# Shaping a nanobody against a bacterial protein annotated as egg lysin

A site that mixes exposed backbone and polar side chains with leucines and aromatic rings poses a chemical problem: a binder must cover the greasy surfaces while replacing the hydrogen bonds that the polar groups make with water. Here such a site spans loops and strands of a bacterial protein annotated as egg lysin (sperm-lysin), and the binder is a nanobody.

Target, possibly a single domain: MKITWAITSTLSLLLLTGCSIKQEIKPVGMLESKEVCIIQNPAVLNNFLPVYQQALIEKGYKPILKQSPDNVNVCPITSTYTANWRWDMALYMAYANIKVYKNGVLSGEATYDSLSGSANMGKFINGEVKIKELVGQLYP

Starting nanobody: EVQLVESGGGLVQAGGSLRLSCVASGITDDYRNMAWYRQPPGNERDWVATIQVGMTEYADSVKGRFTVSRDNAKNTLYLQMNSLEPEDTATYYCWDNFHQIWGQGTLVTVSS

Structure prediction before any mutation:
Amino acid sequence: MKITWAITSTLSLLLLTGCSIKQEIKPVGMLESKEVCIIQNPAVLNNFLPVYQQALIEKGYKPILKQSPDNVNVCPITSTYTANWRWDMALYMAYANIKVYKNGVLSGEATYDSLSGSANMGKFINGEVKIKELVGQLYP
Amino acid sequence: EVQLVESGGGLVQAGGSLRLSCVASGITDDYRNMAWYRQPPGNERDWVATIQVGMTEYADSVKGRFTVSRDNAKNTLYLQMNSLEPEDTATYYCWDNFHQIWGQGTLVTVSS
Repeated sequence: MKITWAITSTLSLLLLTGCSIKQEIKPVGMLESKEVCIIQNPAVLNNFLPVYQQALIEKGYKPILKQSPDNVNVCPITSTYTANWRWDMALYMAYANIKVYKNGVLSGEATYDSLSGSANMGKFINGEVKIKELVGQLYP
Repeated sequence: EVQLVESGGGLVQAGGSLRLSCVASGITDDYRNMAWYRQPPGNERDWVATIQVGMTEYADSVKGRFTVSRDNAKNTLYLQMNSLEPEDTATYYCWDNFHQIWGQGTLVTVSS
């Protein structure tokens, strides 16, 4: 009469499936220049862009802002970003993506995704801290 | 499987008003970063307005004339366009920034 052990193990595994926050970093390789052209995304209203610029400056890069509709070939090193904030008792950055292109070829990407882990209280991490962490891991 | 369908475009005389709608289907119960873009004939797509929780922003060319709003219960984004000018003639697109999808567009023609 020990069926309870197998059921408990199976149930515990199922209960954990909805609690993941995902972060994936594909670091950009060696960069030949410190100039990084950032294509502005006006659909992102929170302080993403100023924080991204500052994080680059702190790593010794020179961010250069480009207006839409520039393409990823506008500069030798070009970056795009997007991010989304949500409300659940507090405003938090639920998603962020930063892409880096070398001569128009995707060469690095950072993604933060807390949407599939909506019950995870870790989703309330300070968005500015997270942006700096992503930039720190993405850029050499 | 998120889809956006714009409506409300048409022909209007300069100085007139239109209200555009963007109905979203397949979206979860919470979408926050939505935007309107427009593509004038023969030109690239330009940003018009963005709405997020408690925040809106507008391109300088439409400030004071256009208002973006939404009804979350209906999953509908609106663009109220007042004091329309011939330069506002464009195909207007709804943009879901999270899912990275466009609607099919609705044409607005402002005659002088």

All structures here are modelled, and all effects on binding are predicted from them rather than measured. Numbering is sequential along each chain and follows no antibody scheme. Each variant is built on the working design, the best so far, and replaces it only if predicted to bind better.

## Asp30Ser/Gln52Asn

Per the model, binding after Asp30Ser/Gln52Asn moves downward. In CDR1, Ser30 gives up aspartate's faint contact with target Arg86. In CDR2, Asn52 keeps the hydrogen bond to target Asn46 and also meets Leu45, so the contacts do not clearly explain the decline.

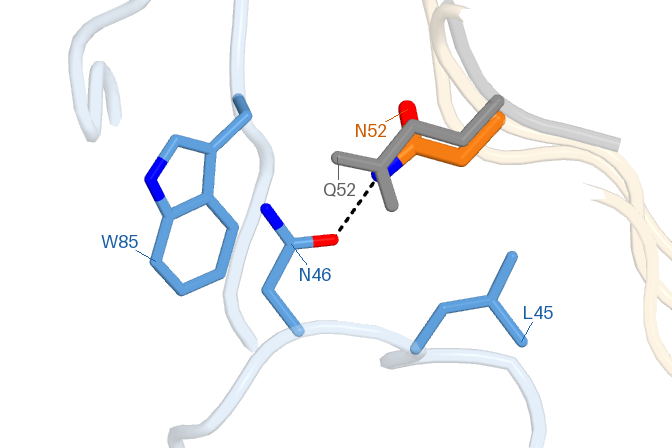
Gln52Asn near target Leu45, Asn46 and Trp85, with the old side chain gray, the new one orange and target residues blue. In every panel, a dashed line is a polar contact in that particular model; the discussion ignores those that don't recur across predictions.

## Asn33Asp/Val53Ser/Asn97Asp

With Asn33Asp/Val53Ser/Asn97Asp, the binder is predicted to perform like the working design. Asp33 hydrogen-bonds to target Asn84 instead of the Ala43 backbone, and Ser53 trades contact with target Leu91 for a bond to the Trp85 backbone. In CDR3, Asp97 keeps target Thr82 but exchanges Ala83 for Asn41. These trades may roughly cancel.

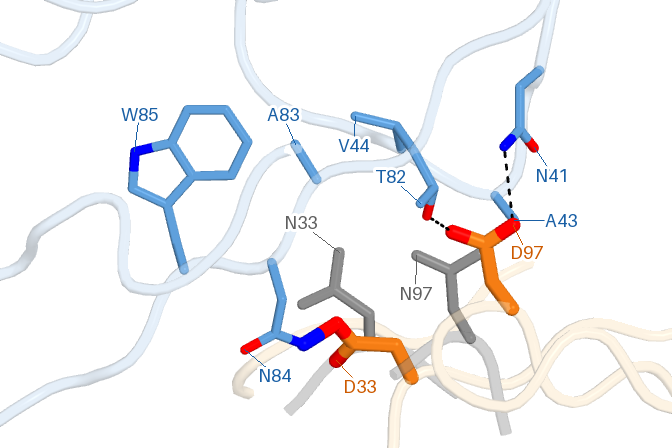
Asn97Asp and Asn33Asp near target Asn41, Ala43, Thr82 and Asn84.

## Gln52Leu/Phe98Gly

Predicted affinity for Gln52Leu/Phe98Gly drops sharply, and the model cannot place the binder reliably. Leucine cannot reproduce glutamine's hydrogen bond to target Asn46, and glycine removes the ring that lies against target Asn84, Tyr95 and Leu115. Either loss could matter.

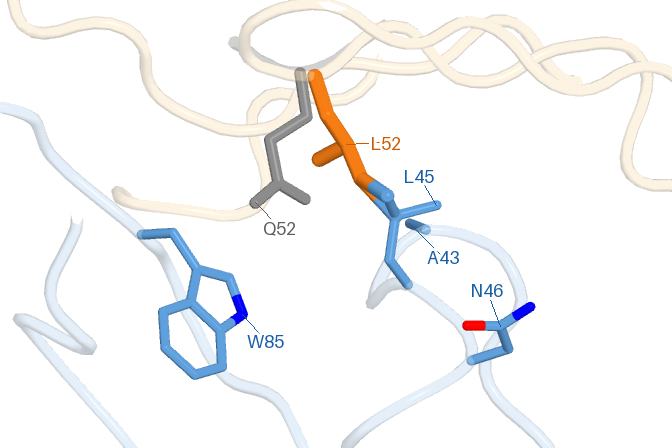
Gln52Leu near target Leu45, Asn46 and Trp85.

## Arg32Tyr/Gln52Asp

The Arg32Tyr/Gln52Asp variant is expected to bind more tightly and becomes the working design. Its contacts do not show why: Tyr32 loses arginine's glancing contact with target Trp85 and Arg86, while Asp52 drops the bond to target Asn46 and only grazes Leu45 and Trp85. A more negative surface near target Arg86 is one possible reason.

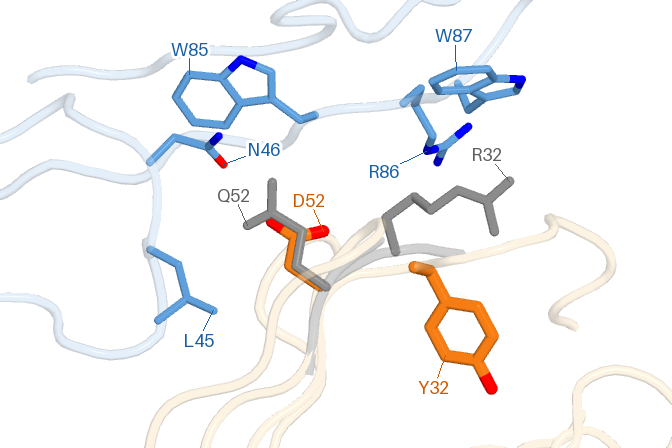
Gln52Asp and Arg32Tyr near target Leu45, Asn46, Trp85 and Arg86.

## Tyr31Leu/Ala35His

If Tyr31Leu/Ala35His is introduced, modelled binding weakens greatly, leaving no dependable complex. Binder Tyr31 only brushes target Trp85, as Ala35 does target Ala43. Histidine may not fit where a methyl group sits, though its effect is not isolated.

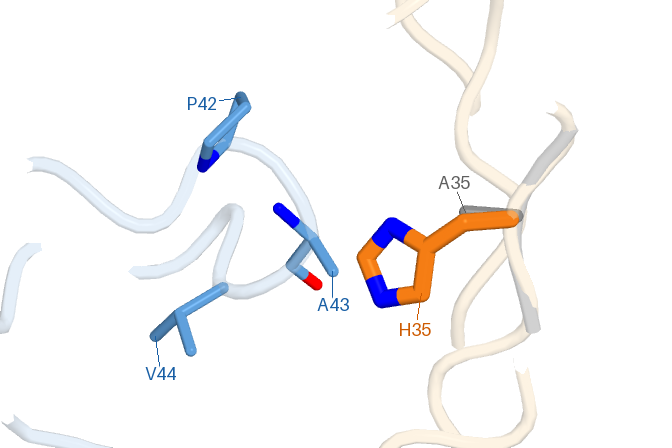
Ala35His, overlaid on the earlier pose, near target Pro42, Ala43 and Val44.

## Tyr31Asp/Met55Glu/Asn97Glu

After Tyr31Asp/Met55Glu/Asn97Glu, computed affinity is higher, and all three substitutions are carried forward. Glu55 stays against target Leu45 and hydrogen-bonds to the Asn46 backbone. The longer Glu97 keeps the working design's bonds to target Asn41 and Thr82 and reaches Val44, while binder Asn33 takes over the bond to the target's Ala83 backbone. Asp31 remains peripheral, but neighbouring Asp30 gains a salt bridge to target Arg86. Better polar pairing plausibly helps, though no single substitution can be credited.

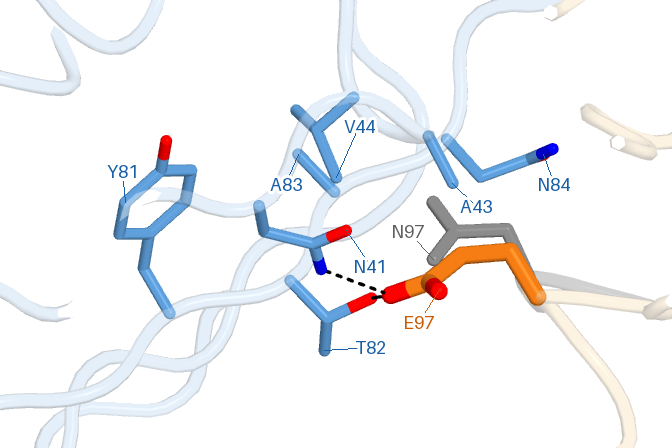
Asn97Glu near target Asn41, Ala43, Val44 and Thr82.

## Tyr32His/Thr50Met/Glu97Val

Per the model, binding after Tyr32His/Thr50Met/Glu97Val moves steeply downward, and the binder's placement becomes uncertain. Tyr32 is marginal to the interface, but methionine lacks the hydroxyl with which Thr50 can bond to the target's Pro42 backbone. Valine likewise cannot replace Glu97's bonds to target Asn41 and Thr82.

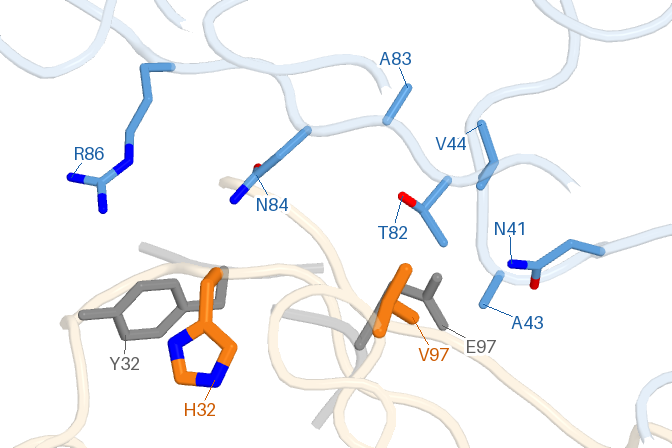
Glu97Val and Tyr32His near target Asn41, Thr82, Asn84 and Arg86.

## Thr50Val/Val53Met/Glu97Trp

With Thr50Val/Val53Met/Glu97Trp, the binder is predicted to fall far short of the working design, with no trustworthy geometry. Val50 keeps threonine's shape without its hydroxyl, Met53 lengthens the side chain beside target Leu91, and Trp97 puts a bulky ring where a carboxylate meets target Asn41 and Thr82. Lost bonds and crowding may both contribute.

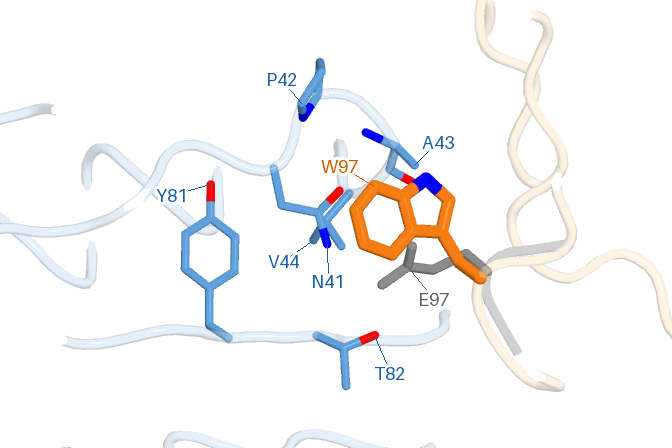
Glu97Trp, overlaid on the earlier pose, near target Asn41, Val44, Tyr81 and Thr82.

## Asp30Phe/Asn33Thr/Thr50Leu

Predicted affinity for Asp30Phe/Asn33Thr/Thr50Leu falls a long way, and no clear binding mode emerges. Phe30 cannot form the salt bridge to target Arg86, and Leu50 has no hydroxyl for target Pro42. The shorter Thr33 probably cannot span target Ala43, Ala83 and Asn84 as asparagine does.

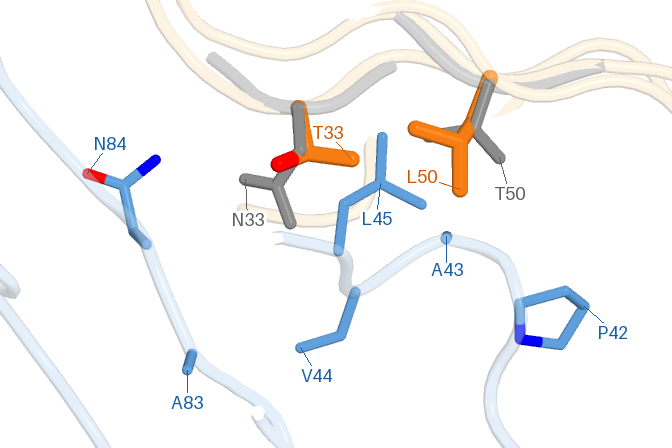
Asn33Thr and Thr50Leu, overlaid on the earlier pose, near target Pro42, Ala43, Ala83 and Asn84.

## Tyr32Arg

Taken alone, Tyr32Arg may well bind as tightly as the working design, according to the model. Both side chains merely skirt target Arg86, whose salt bridge shifts from binder Asp30 to Asp29. Tyrosine stays, but seems dispensable in this background.

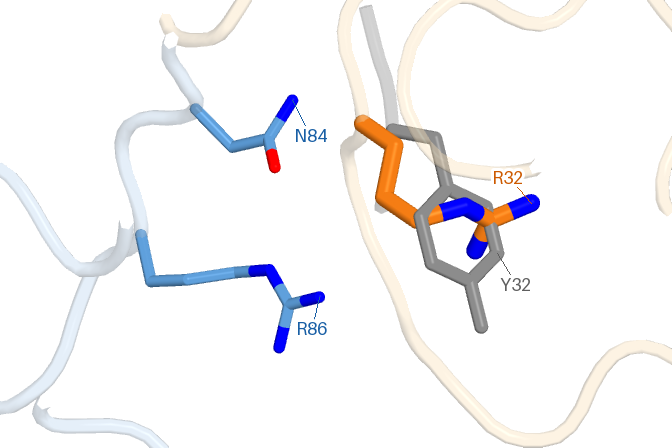
Tyr32Arg near target Asn84 and Arg86.

## Asn33Trp/Glu55Trp/Trp95Ile

If Asn33Trp/Glu55Trp/Trp95Ile is introduced, binding is expected to weaken severely, and the modelled complex is unreliable. Large rings replace Asn33 and Glu55, both of which bond to target backbone. Binder Trp95 hardly reaches target Ala43, so any cost of replacing it might arise within the nanobody.

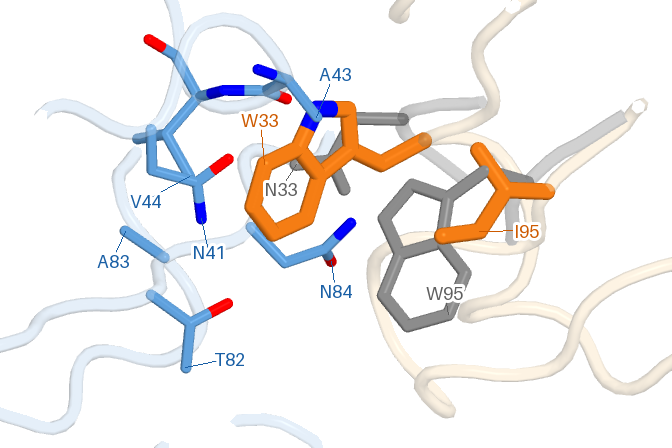
Asn33Trp and Trp95Ile, overlaid on the earlier pose, near target Ala43, Ala83 and Asn84.

## Thr50Val/Glu55His/Glu97His

After Thr50Val/Glu55His/Glu97His, computed affinity is much lower, with no settled orientation. The hydroxyl facing target Pro42 is again missing. Histidine can hydrogen-bond, but its ring may not match the reach of the glutamates toward target Asn46, Asn41 and Thr82.

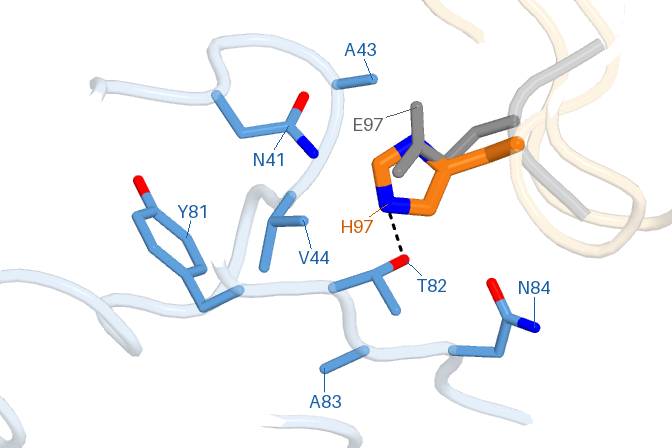
Glu97His near target Asn41, Ala43, Val44 and Thr82.

## Glu97Leu/Gln100Tyr

Per the model, binding after Glu97Leu/Gln100Tyr moves far downward, and the interface is unresolved. Since binder Gln100 only grazes target Thr82, the likelier cause is Leu97, which offers target Asn41 and Thr82 no polar partner.

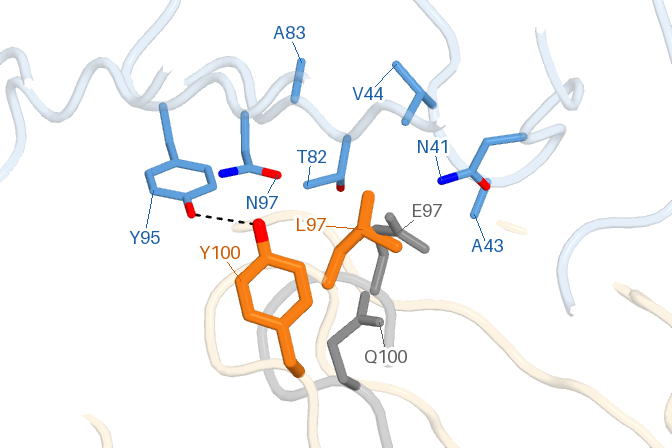
Glu97Leu and Gln100Tyr near target Asn41, Thr82 and Tyr95.

## Thr50Tyr/Glu57Trp

With Thr50Tyr/Glu57Trp, the binder is predicted to underperform the working design by a wide margin and cannot be positioned with confidence. Thr50 lies against target Pro42, Ala43 and Leu45, and Glu57 against that same leucine. Two aromatic replacements may overcrowd this target loop.

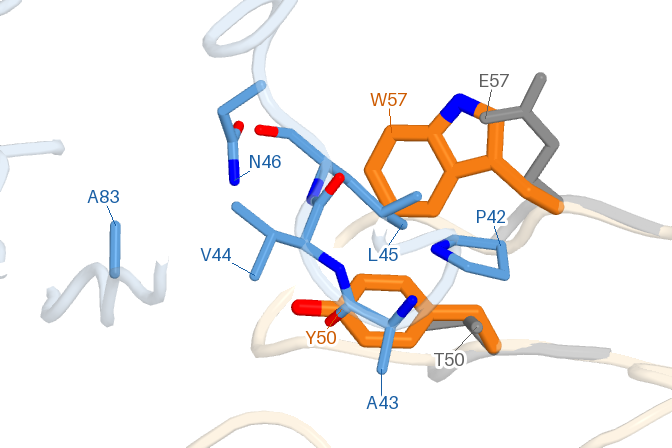
Thr50Tyr and Glu57Trp, overlaid on the earlier pose, near target Pro42, Ala43, Leu45 and Asn46.

## Asp52Gln/Glu55Ile/Glu97Asn

Predicted affinity for Asp52Gln/Glu55Ile/Glu97Asn stays about the same, so the working design stands. Asp52, which in this background bonds to target Asn46, gives way to a glutamine that contacts target Leu45 and Asn84 and bonds to the Trp85 backbone. Ile55 keeps target Leu45 but loses the Asn46 backbone bond, which binder Glu57 picks up. Asn97 still bonds to target Asn41 and Thr82, suggesting that hydrogen bonding matters more there than charge.

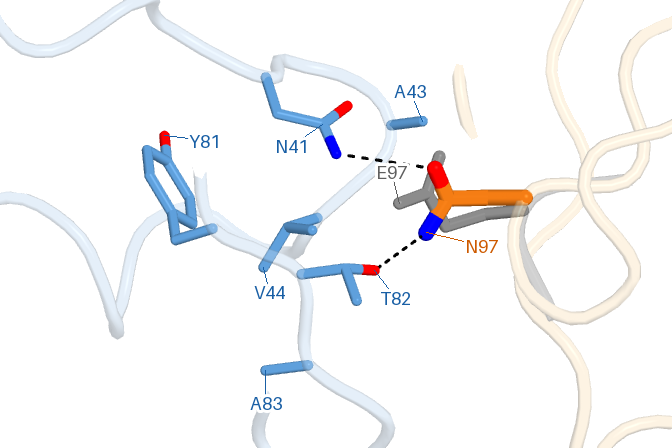
Glu97Asn near target Asn41, Ala43 and Thr82.

## Gln100Lys

Taken alone, Gln100Lys is predicted to bind about as tightly as the working design and is not kept. Lysine, like glutamine, only skims target Thr82. The salt bridge to target Arg86 again moves from binder Asp30 to Asp29 without apparent cost.

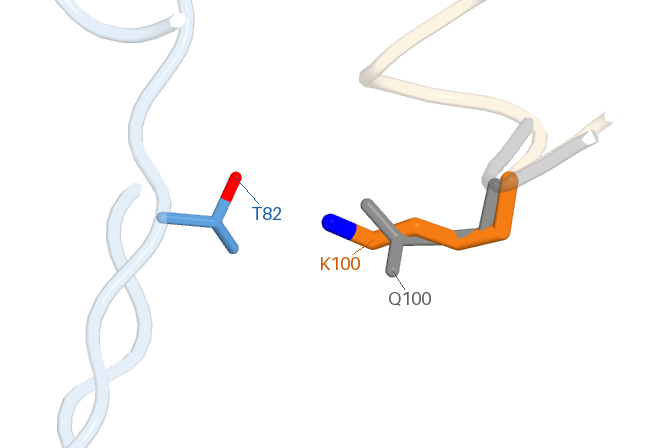
Gln100Lys near target Thr82.

## Val53Ala

If Val53Ala is introduced, modelled binding improves, and this variant becomes the working design. Valine contacts target Leu91, whereas alanine nestles against Trp85 and Arg86. Binder Tyr32 now reaches target Leu115, and framework Trp47 bonds to the target's Pro42 backbone, although some contacts lapse, including binder Asn33's bond to target Asn84. The smaller side chain may let the whole binder settle more favorably.

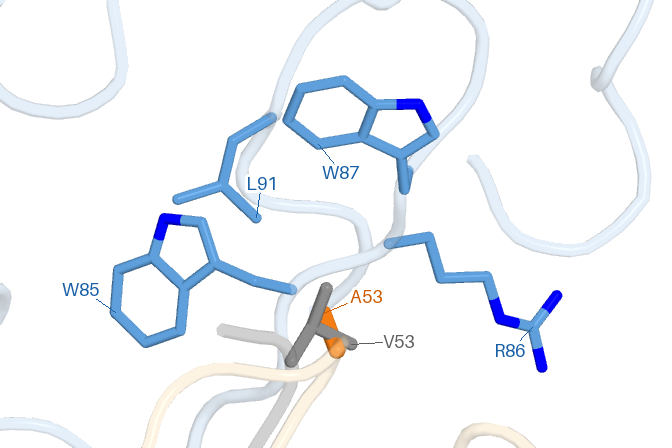
Val53Ala near target Trp85, Arg86, Trp87 and Leu91.

## Thr50Trp

After Thr50Trp, predicted affinity is far lower, with no credible bound arrangement. This variant isolates position 50. An indole probably cannot fit where threonine touches target Ala43, or preserve its bond to the Pro42 backbone.

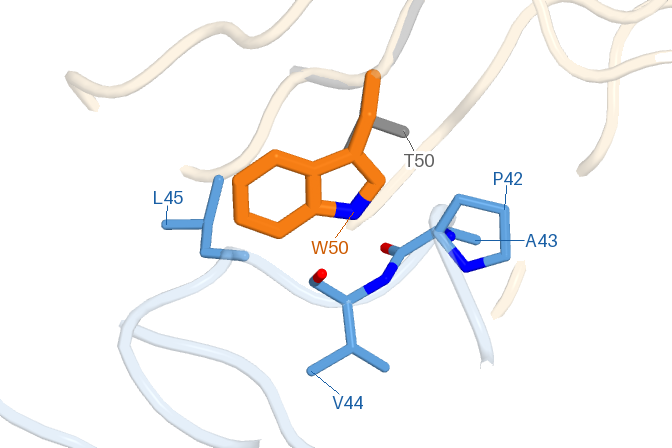
Thr50Trp, overlaid on the earlier pose, near target Pro42, Ala43, Val44 and Leu45.

## What this target wants from a binder

The best design carries Tyr31Asp/Arg32Tyr/Gln52Asp/Val53Ala/Met55Glu/Asn97Glu. It is predicted to bind far better than the starting nanobody, through a confidently modelled interface.

Final nanobody: EVQLVESGGGLVQAGGSLRLSCVASGITDDDYNMAWYRQPPGNERDWVATIDAGETEYADSVKGRFTVSRDNAKNTLYLQMNSLEPEDTATYYCWDEFHQIWGQGTLVTVSS

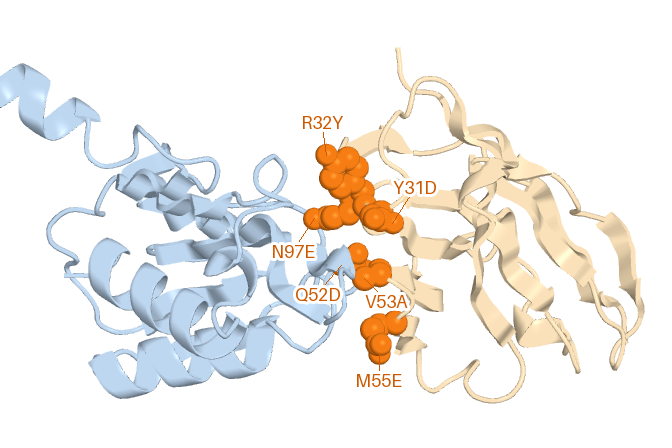
The final complex, with the target pale blue, the binder pale orange and side chains that differ from the start as orange spheres.

The predictions favor a polar centre on the binder. Compact Asn33 and Thr50 bond to the target backbone, the first at Ala43 and Ala83 and the second at Pro42, while an acid or amide at position 97 pairs with target Asn41 and Thr82. Aromatic rings flank this centre, with Trp47 against target Pro42, Phe98 against target Tyr95 and Leu115, and Tyr32 also against that leucine.

In CDR2, the predictions favor alanine over valine at 53, beside target Trp85 and Arg86, the only gain traced to a single substitution. Binder Asp52, Glu55 and Glu57 surround target Leu45, although acids at 52 and 55 do not appear essential. The changes to avoid are bulky or nonpolar replacements at 50 and 97, and probably bulk at 33 or 35 or loss of the ring at 98. Apart from Thr50Trp, these warnings rest on combined substitutions, so each position's share remains an inference.